Q: The target is pyridoxal 4-dehydrogenase from Enterobacterales: MSGLLAGKRIVVTGAARGLGRSFAAAVAQAGASVVMCDILAEELQDSAASLREQGAQVEAQVIDLASPQSITAAFSAIAKGGAIDGLVNNRRDGNRCRWQNHDGIRH

The starting design is a 67-residue minibinder: MLEKLIEKFLKFLERKLEKGESPIPSNISENDQFLDDRVKEYGGPSAVVIDFPDNPEEIARILKENQ

In silico complex, binder last:
Amino acid sequence: MSGLLAGKRIVVTGAARGLGRSFAAAVAQAGASVVMCDILAEELQDSAASLREQGAQVEAQVIDLASPQSITAAFSAIAKGGAIDGLVNNRRDGNRCRWQNHDGIRH
Amino acid sequence: MLEKLIEKFLKFLERKLEKGESPIPSNISENDQFLDDRVKEYGGPSAVVIDFPDNPEEIARILKENQ
Repeated sequence: MSGLLAGKRIVVTGAARGLGRSFAAAVAQAGASVVMCDILAEELQDSAASLREQGAQVEAQVIDLASPQSITAAFSAIAKGGAIDGLVNNRRDGNRCRWQNHDGIRH
Repeated sequence: MLEKLIEKFLKFLERKLEKGESPIPSNISENDQFLDDRVKEYGGPSAVVIDFPDNPEEIARILKENQ
């Protein structure tokens, strides 16, 4: 039974792909609602939609963790959706993602 | 390997949420601290904050050390 975190609302950063997405999926499968956060807006929406199709209770919130203003705005919006029980701050290695986006070379 | 990491993570998170205890972060950036403070502001002092590095092997070490 996957109700271990039932009733909890967890924010997961770096959630658009990779380990952060895996964390978000696991937390949601354990019965929590998850706010998935990432700067990769399109990929974040795709990942959230995919998890919802699997029955997960997830939201998407774009956030730039290099910007205090973005963090403030995002958490103001997140707080309007309900109480926050926890944060899993999973920062990706942004250097690999940056190279993909700007140099045109895929790895 | 990833499946076992996810299982350890989930148990770790559940235990921290039950106690309302955040692990003591080390070597986090000023922006990480700002983020953590916003979560505590909106979720209250009992909100659990976990700061992971960007490396799965380091995350596994943290989870092992905090069992």

Where do they meet?

A: The binder's first helix lies against target F23, A26 and V27, and its second against target I71, F75 and L87. A binder strand, V48 to F52, pairs with the target backbone from D85 to N89. All structures and effects here are computer predictions, with no lab measurement behind them.

Q: What does V39M/D54S do? V39, in the second helix, contacts target F75 and L87, while loop residue D54 sits against target D93.

A: Predicted binding is stronger, and both substitutions are carried forward. M39 keeps valine's contacts and reaches target I84 and G86, and binder Y42 gains target S76. S54 still touches D93, without the opposing negative charge. Fuller hydrophobic packing, less repulsion or both could explain the gain.

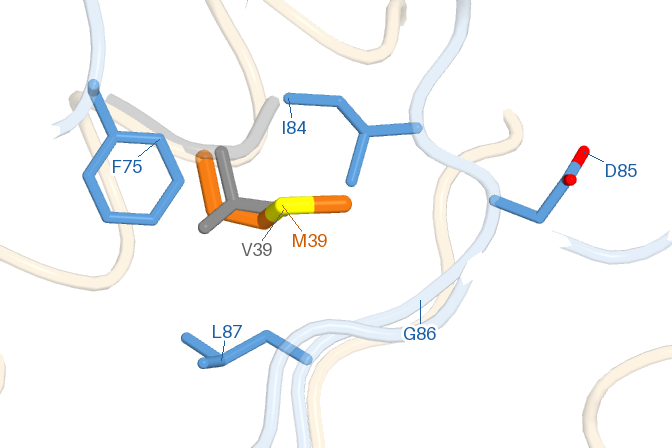
V39M near target F75, I84 and L87, with the old side chain gray, the new one orange and target residues blue. In every panel, a dashed line is a polar contact in that particular model; the discussion ignores those that don't recur across predictions.

Q: What about N27D/P53S, at two loop positions with no steady target contact?

A: The modelled interface deteriorates sharply. D27 remains out of contact, S53 only grazes target R91, and binder R38 loses target F75. These small shifts hardly explain the drop, though removing proline may loosen the loop after the strand.

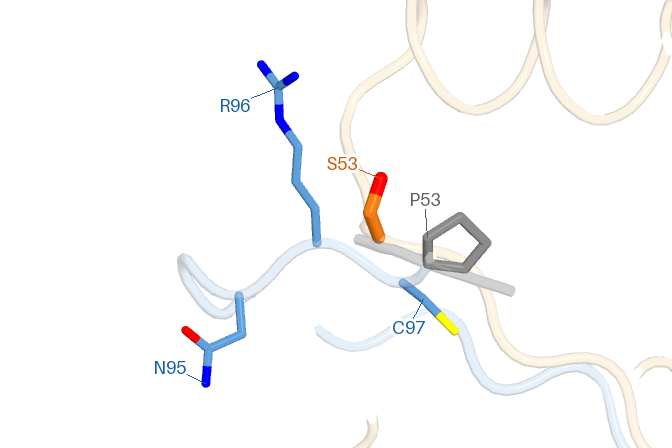
P53S with target N95, R96 and C97.

Q: And L35I/M39I? In the second helix, L35 touches target L65, I71, F75, L87 and N89, and M39 touches F75, I84, G86 and L87.

A: This is a much poorer predicted binder than the best design so far. I35 loses target L87 and N89, I39 loses G86, and binder R38 leaves target I71. Isoleucine is also hydrophobic, but it branches close to the backbone and probably reaches the target strand less well.

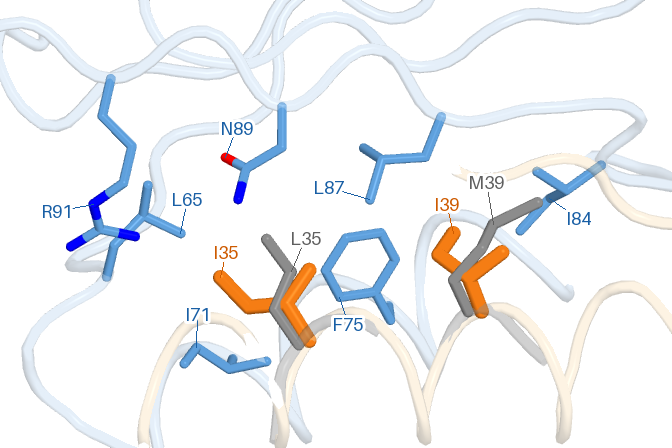
L35I and M39I among target L65, I71, F75, I84, L87 and N89.

Q: How does E7R/I50L fare? E7 brushes target M1 from the first helix, and strand residue I50 makes backbone hydrogen bonds to target L87 and N89.

A: Predicted binding is essentially unchanged, so neither is kept. R7 has no steady contact, L50 preserves the backbone bonds, and binder I59 picks up target F23. Leucine seems an adequate replacement of the same size, at least alongside R7.

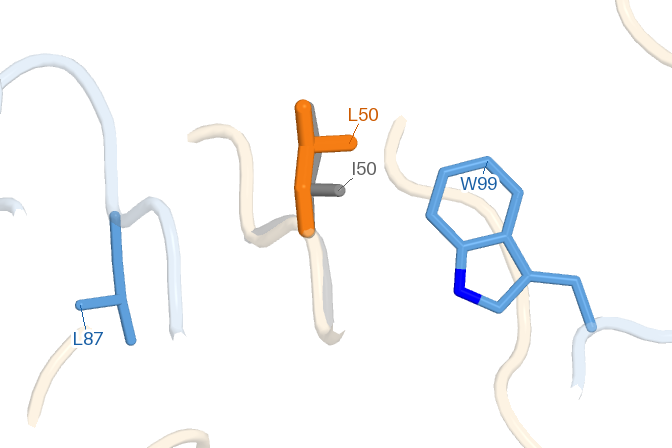
I50L near target L87 and W99, with the old binder laid onto the new pose.

Q: What happens with I6L/A47S? I6, in the first helix, rests on target S22 and F23, and loop residue A47 lightly touches target I84 and D85.

A: The variant comes out ahead in the prediction and becomes the best design so far. L6 adds target A26, and binder L10 gains target A30, although binder R38 loses target F75. S47 touches as lightly as alanine. A closer fit between the helices is a plausible reason, but neither substitution is tested alone.

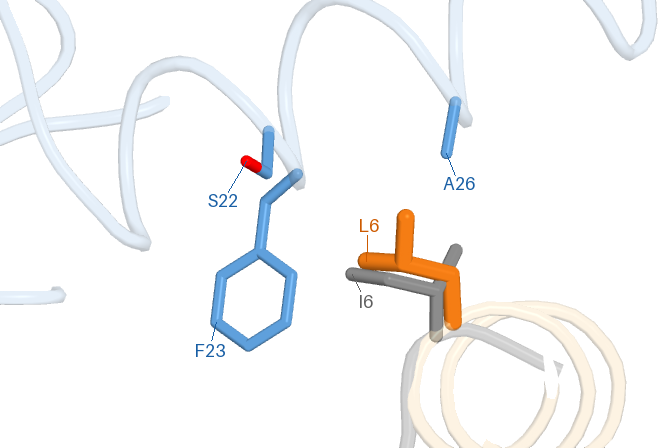
I6L beside target S22, F23 and A26.

Q: What about Y42K/D51S? Y42, in the second helix, lies against target F75, S76 and A79, and strand residue D51 hydrogen-bonds to target N89.

A: The modelled interaction gets far weaker. The binder has no reliable placement, so new contacts cannot be read. Lysine puts a charge where a ring covered a largely nonpolar patch, and serine may be too short to reach N89; either could be responsible.

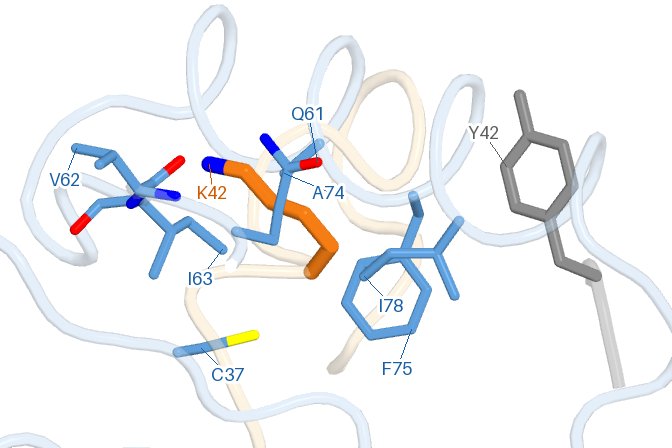
Y42K near target A74, F75 and I78, with the variant laid onto the earlier design's pose.

Q: And F34K/F52L? F34, in the second helix, contacts target P68 and I71. F52 contacts target F23 and V88 and bonds to N89 through its backbone.

A: Predicted binding is much weaker. The binder shifts, and neither new residue holds a steady contact. Binder D32, L35 and R38 also lose their packing against target R91, L87 and I71, respectively. Removing both rings probably leaves too little hydrophobic surface to hold the original position.

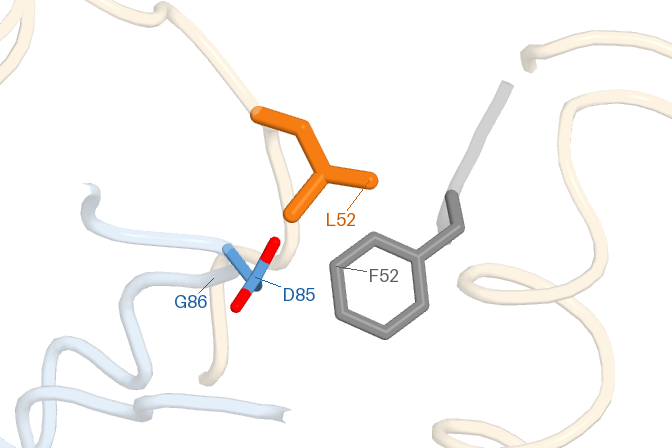
F52L with target D85 and G86, the old binder laid onto the new pose.

Q: What does V49I/I50V do in the strand? V49 rests on target L87, and I50 pairs with the backbone of target L87 and N89.

A: It comes out behind in the prediction. I49 still touches L87 and V50 keeps the backbone bonds, so the contacts offer no clear explanation. The side-chain volume may simply fit less well when moved along by one position.

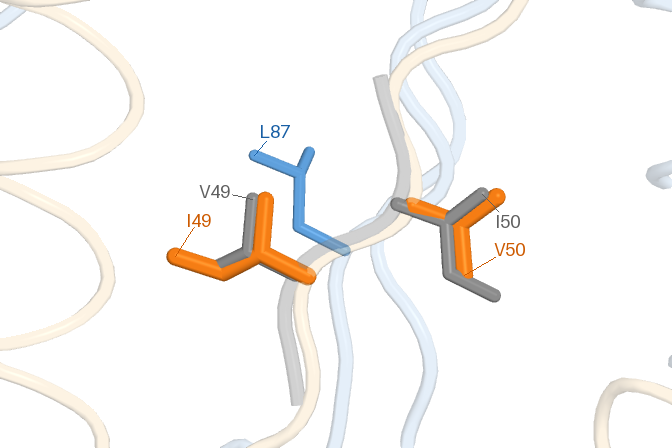
V49I and I50V beside target L87.

Q: How about D37S/I50V? D37, in the second helix, has no steady target contact, and I50 has its backbone bonds to target L87 and N89.

A: The modelled interface deteriorates. S37 makes no steady contact and V50 keeps the pairing, while binder N27, I28 and F52 all gain contacts with target R91. Added contacts evidently need not improve a prediction, and the cause of this loss is unclear.

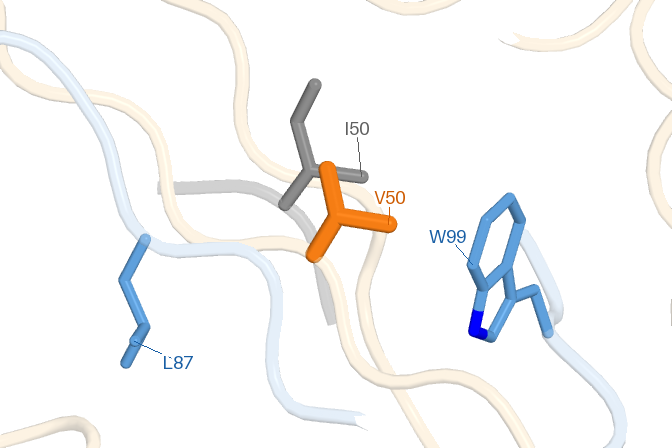
I50V near target L87 and W99.

Q: And I28V/I50V? Loop residue I28 has no steady target contact, while I50 pairs with target L87 and N89.

A: This is a far poorer predicted binder, although V28 stays out of contact and V50 retains its bonds. Every variant with I50V loses ground, whereas the one with I50L holds level. Position 50 may need the larger side chain for packing, though the accompanying substitutions could contribute.

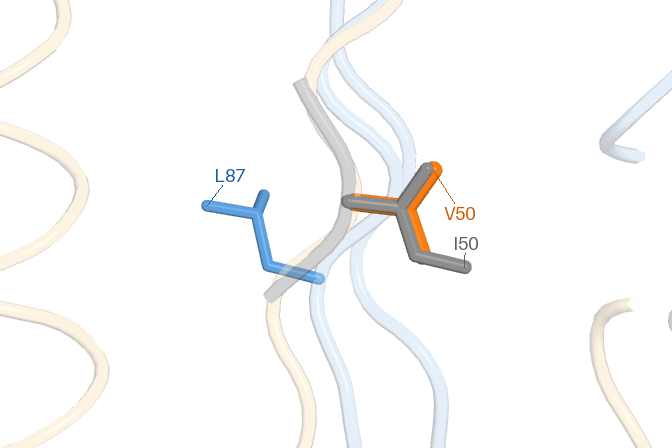
I50V beside target L87.

Q: What about E14S/F52L? E14, in the first helix, lies against target L4 and L5, and F52 against target F23 and V88, with a backbone bond to N89.

A: The modelled interaction gets weaker. S14 keeps only L4. L52 loses V88, but keeps F23 and the N89 bond and adds a backbone bond to target R91. Binder F9 loses target V27, while binder I59 gains target F23. Both replacements are smaller and probably cover the hydrophobic surface less fully.

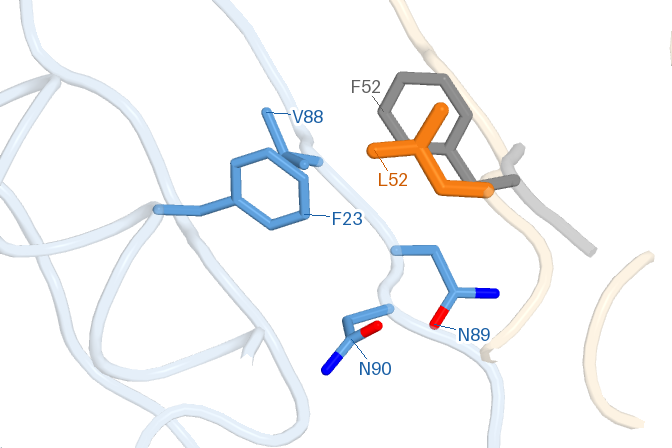
F52L with target F23, V88, N89 and N90.

Q: How does D51Q/F52L fare? D51 hydrogen-bonds to target N89, and its neighbour F52 sits against target F23 and V88.

A: It falls far behind in the prediction. Q51 still bonds to N89 and also packs against it. L52 retains F23 and V88, with backbone bonds to N89 and R91. Binder N31 and I59 gain target A66 and F23, respectively, while binder F9 again loses target V27. With so much preserved, the contacts do not account for the size of the drop.

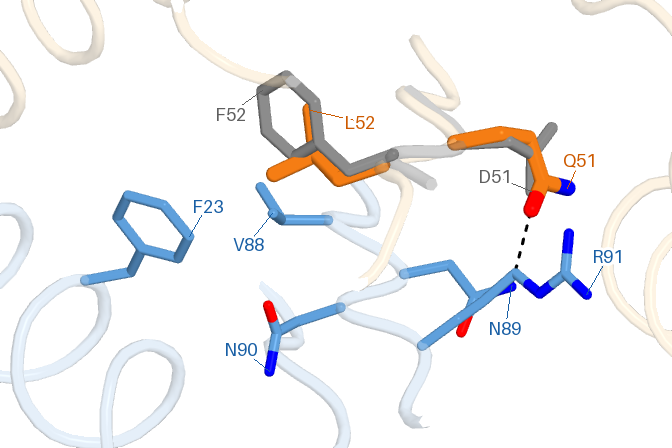
D51Q and F52L near target F23, V88, N89 and R91.

Q: And Y42K/E58K? Y42 covers target F75, S76 and A79, while E58, in the third helix, has no steady target contact.

A: Predicted binding is far weaker, and the model finds no dependable arrangement of the chains. Both variants with Y42K end this way, which suggests that the tyrosine ring matters at this patch, though the charge reversal at 58 may also hurt.

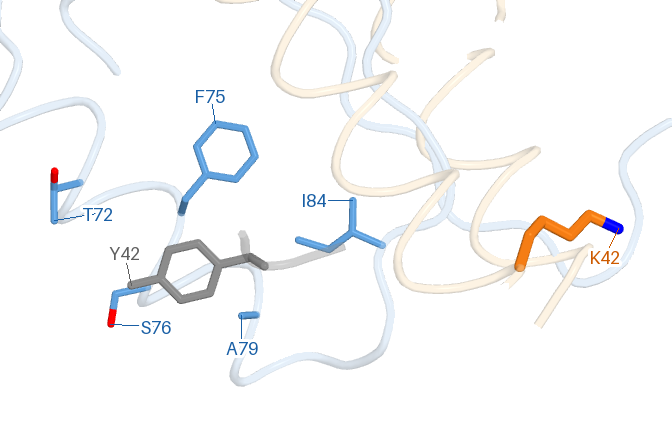
Y42K near target F75, S76 and A79, with the variant laid onto the earlier design's pose.

Q: What does F52L/I59V do? F52 contacts target F23 and V88, and I59, in the third helix, touches target L19.

A: The variant is a poorer predicted binder. L52 keeps F23 but loses V88, and V59 moves from L19 to F23. The backbone of L52 bonds to target N89 and R91, and that of binder S54 to R91. Every variant with F52L falls behind, so the ring probably fills this space better than leucine, even when extra backbone bonds form.

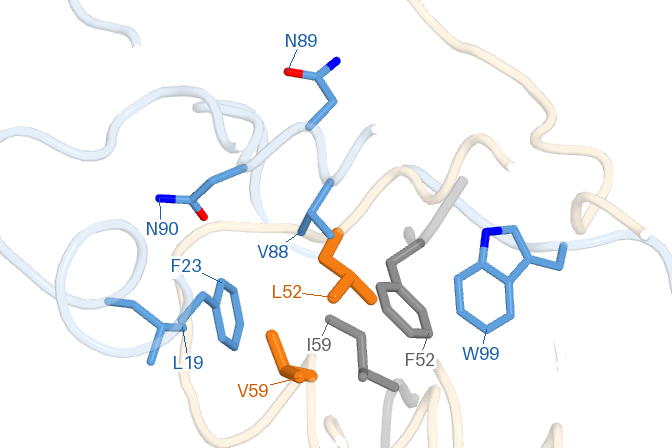
F52L and I59V near target L19, F23, V88 and N89.

Q: What about F34K/P53S? F34 rests on target P68 and I71, and P53 has no steady target contact.

A: The modelled interface deteriorates badly, leaving the binder's position uncertain. Each substitution has already appeared in another large loss, so neither can be singled out. Lysine probably suits that nonpolar patch poorly, and serine may make the loop too flexible.

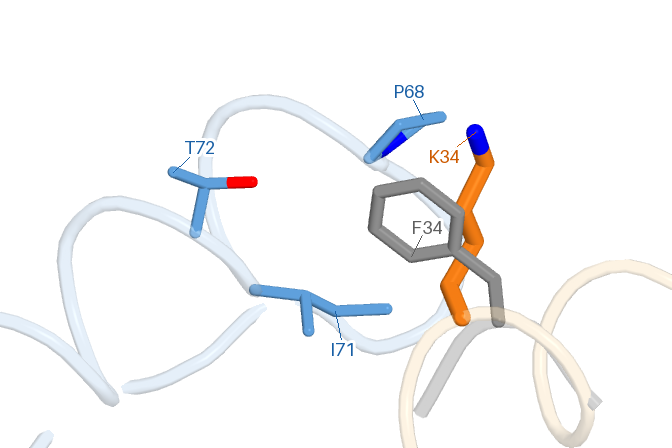
F34K near target P68, I71 and T72.

Q: And E7N/L10S in the first helix? E7 grazes target M1, while L10 packs against target M1, A26, V27 and A30.

A: The modelled interaction gets much weaker. N7 has no steady contact, and S10 only skims target L4, L5, A26, V27 and A30. Binder L13 gains target I10 and V27, and binder L17 gains target K8, without making up the loss. A small polar serine likely leaves leucine's hydrophobic niche underfilled, though asparagine could also weaken the helix.

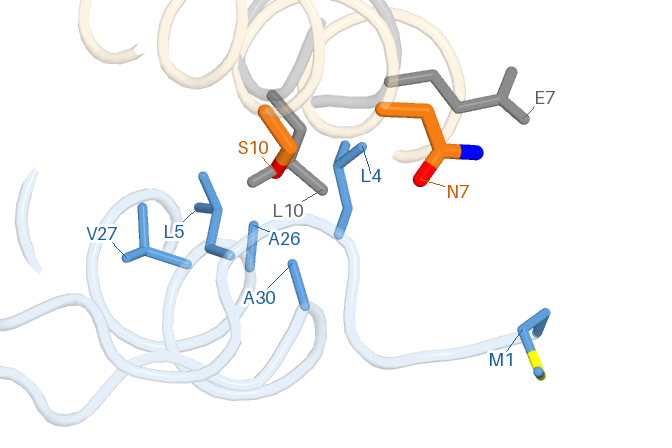
E7N and L10S near target M1, L4, L5, A26, V27 and A30.

Q: How does R38F/E58R fare? R38, in the second helix, touches target I71, and E58 has no steady target contact.

A: It comes out far behind in the prediction, with no trustworthy placement from which to read contacts. A rigid ring might crowd the space beside I71. Alternatively, a positive charge at 58 may be unfavorable, since the E58K variant also drops sharply.

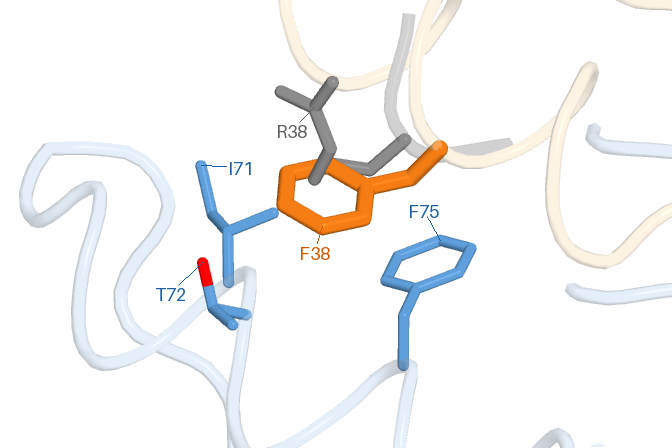
R38F near target I71, T72 and F75.

Q: Which design is best overall?

A: The one carrying I6L/V39M/A47S/D54S, which has a confidently modelled interface and far stronger predicted binding than the start: MLEKLLEKFLKFLERKLEKGESPIPSNISENDQFLDDRMKEYGGPSSVVIDFPSNPEEIARILKENQ

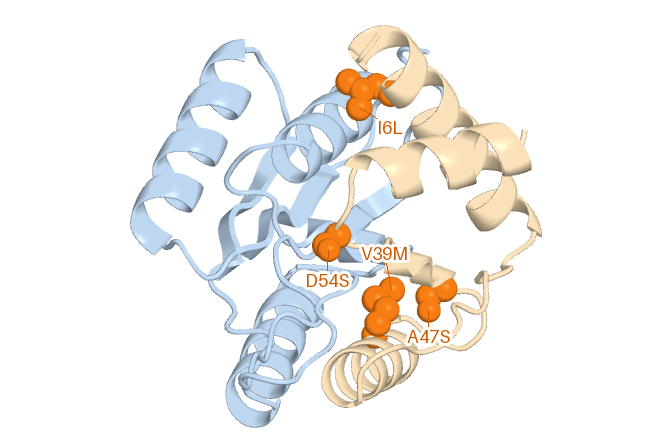
The final complex, with the target pale blue, the binder pale orange and side chains that differ from the start as orange spheres.

Q: What does this target want from a binder?

A: The predictions favor hydrophobic packing on both sides of a paired strand. On one side, binder L6, F9, L10 and F52 cover the surface around target F23, A26, V27 and V88. On the other, binder L35 and M39 reach target F75 and L87, flanked by the rings of F34 and Y42. Between them, binder V48, I50 and F52 pair with the target backbone, with isoleucine or leucine preferred at 50. Binder D32 and D51 hydrogen-bond to target N89, D32 forms a salt bridge with target R91, and a neutral residue at 54 avoids a like charge beside target D93.

The predictions disfavor lysine at 34 or 42, smaller side chains at 10, 50 or 52, and isoleucine at 35 and 39 together. Replacing P53 or making 58 positive also accompanies large losses, despite little direct contact. Because every variant changes two residues, the preference at any single position remains an inference.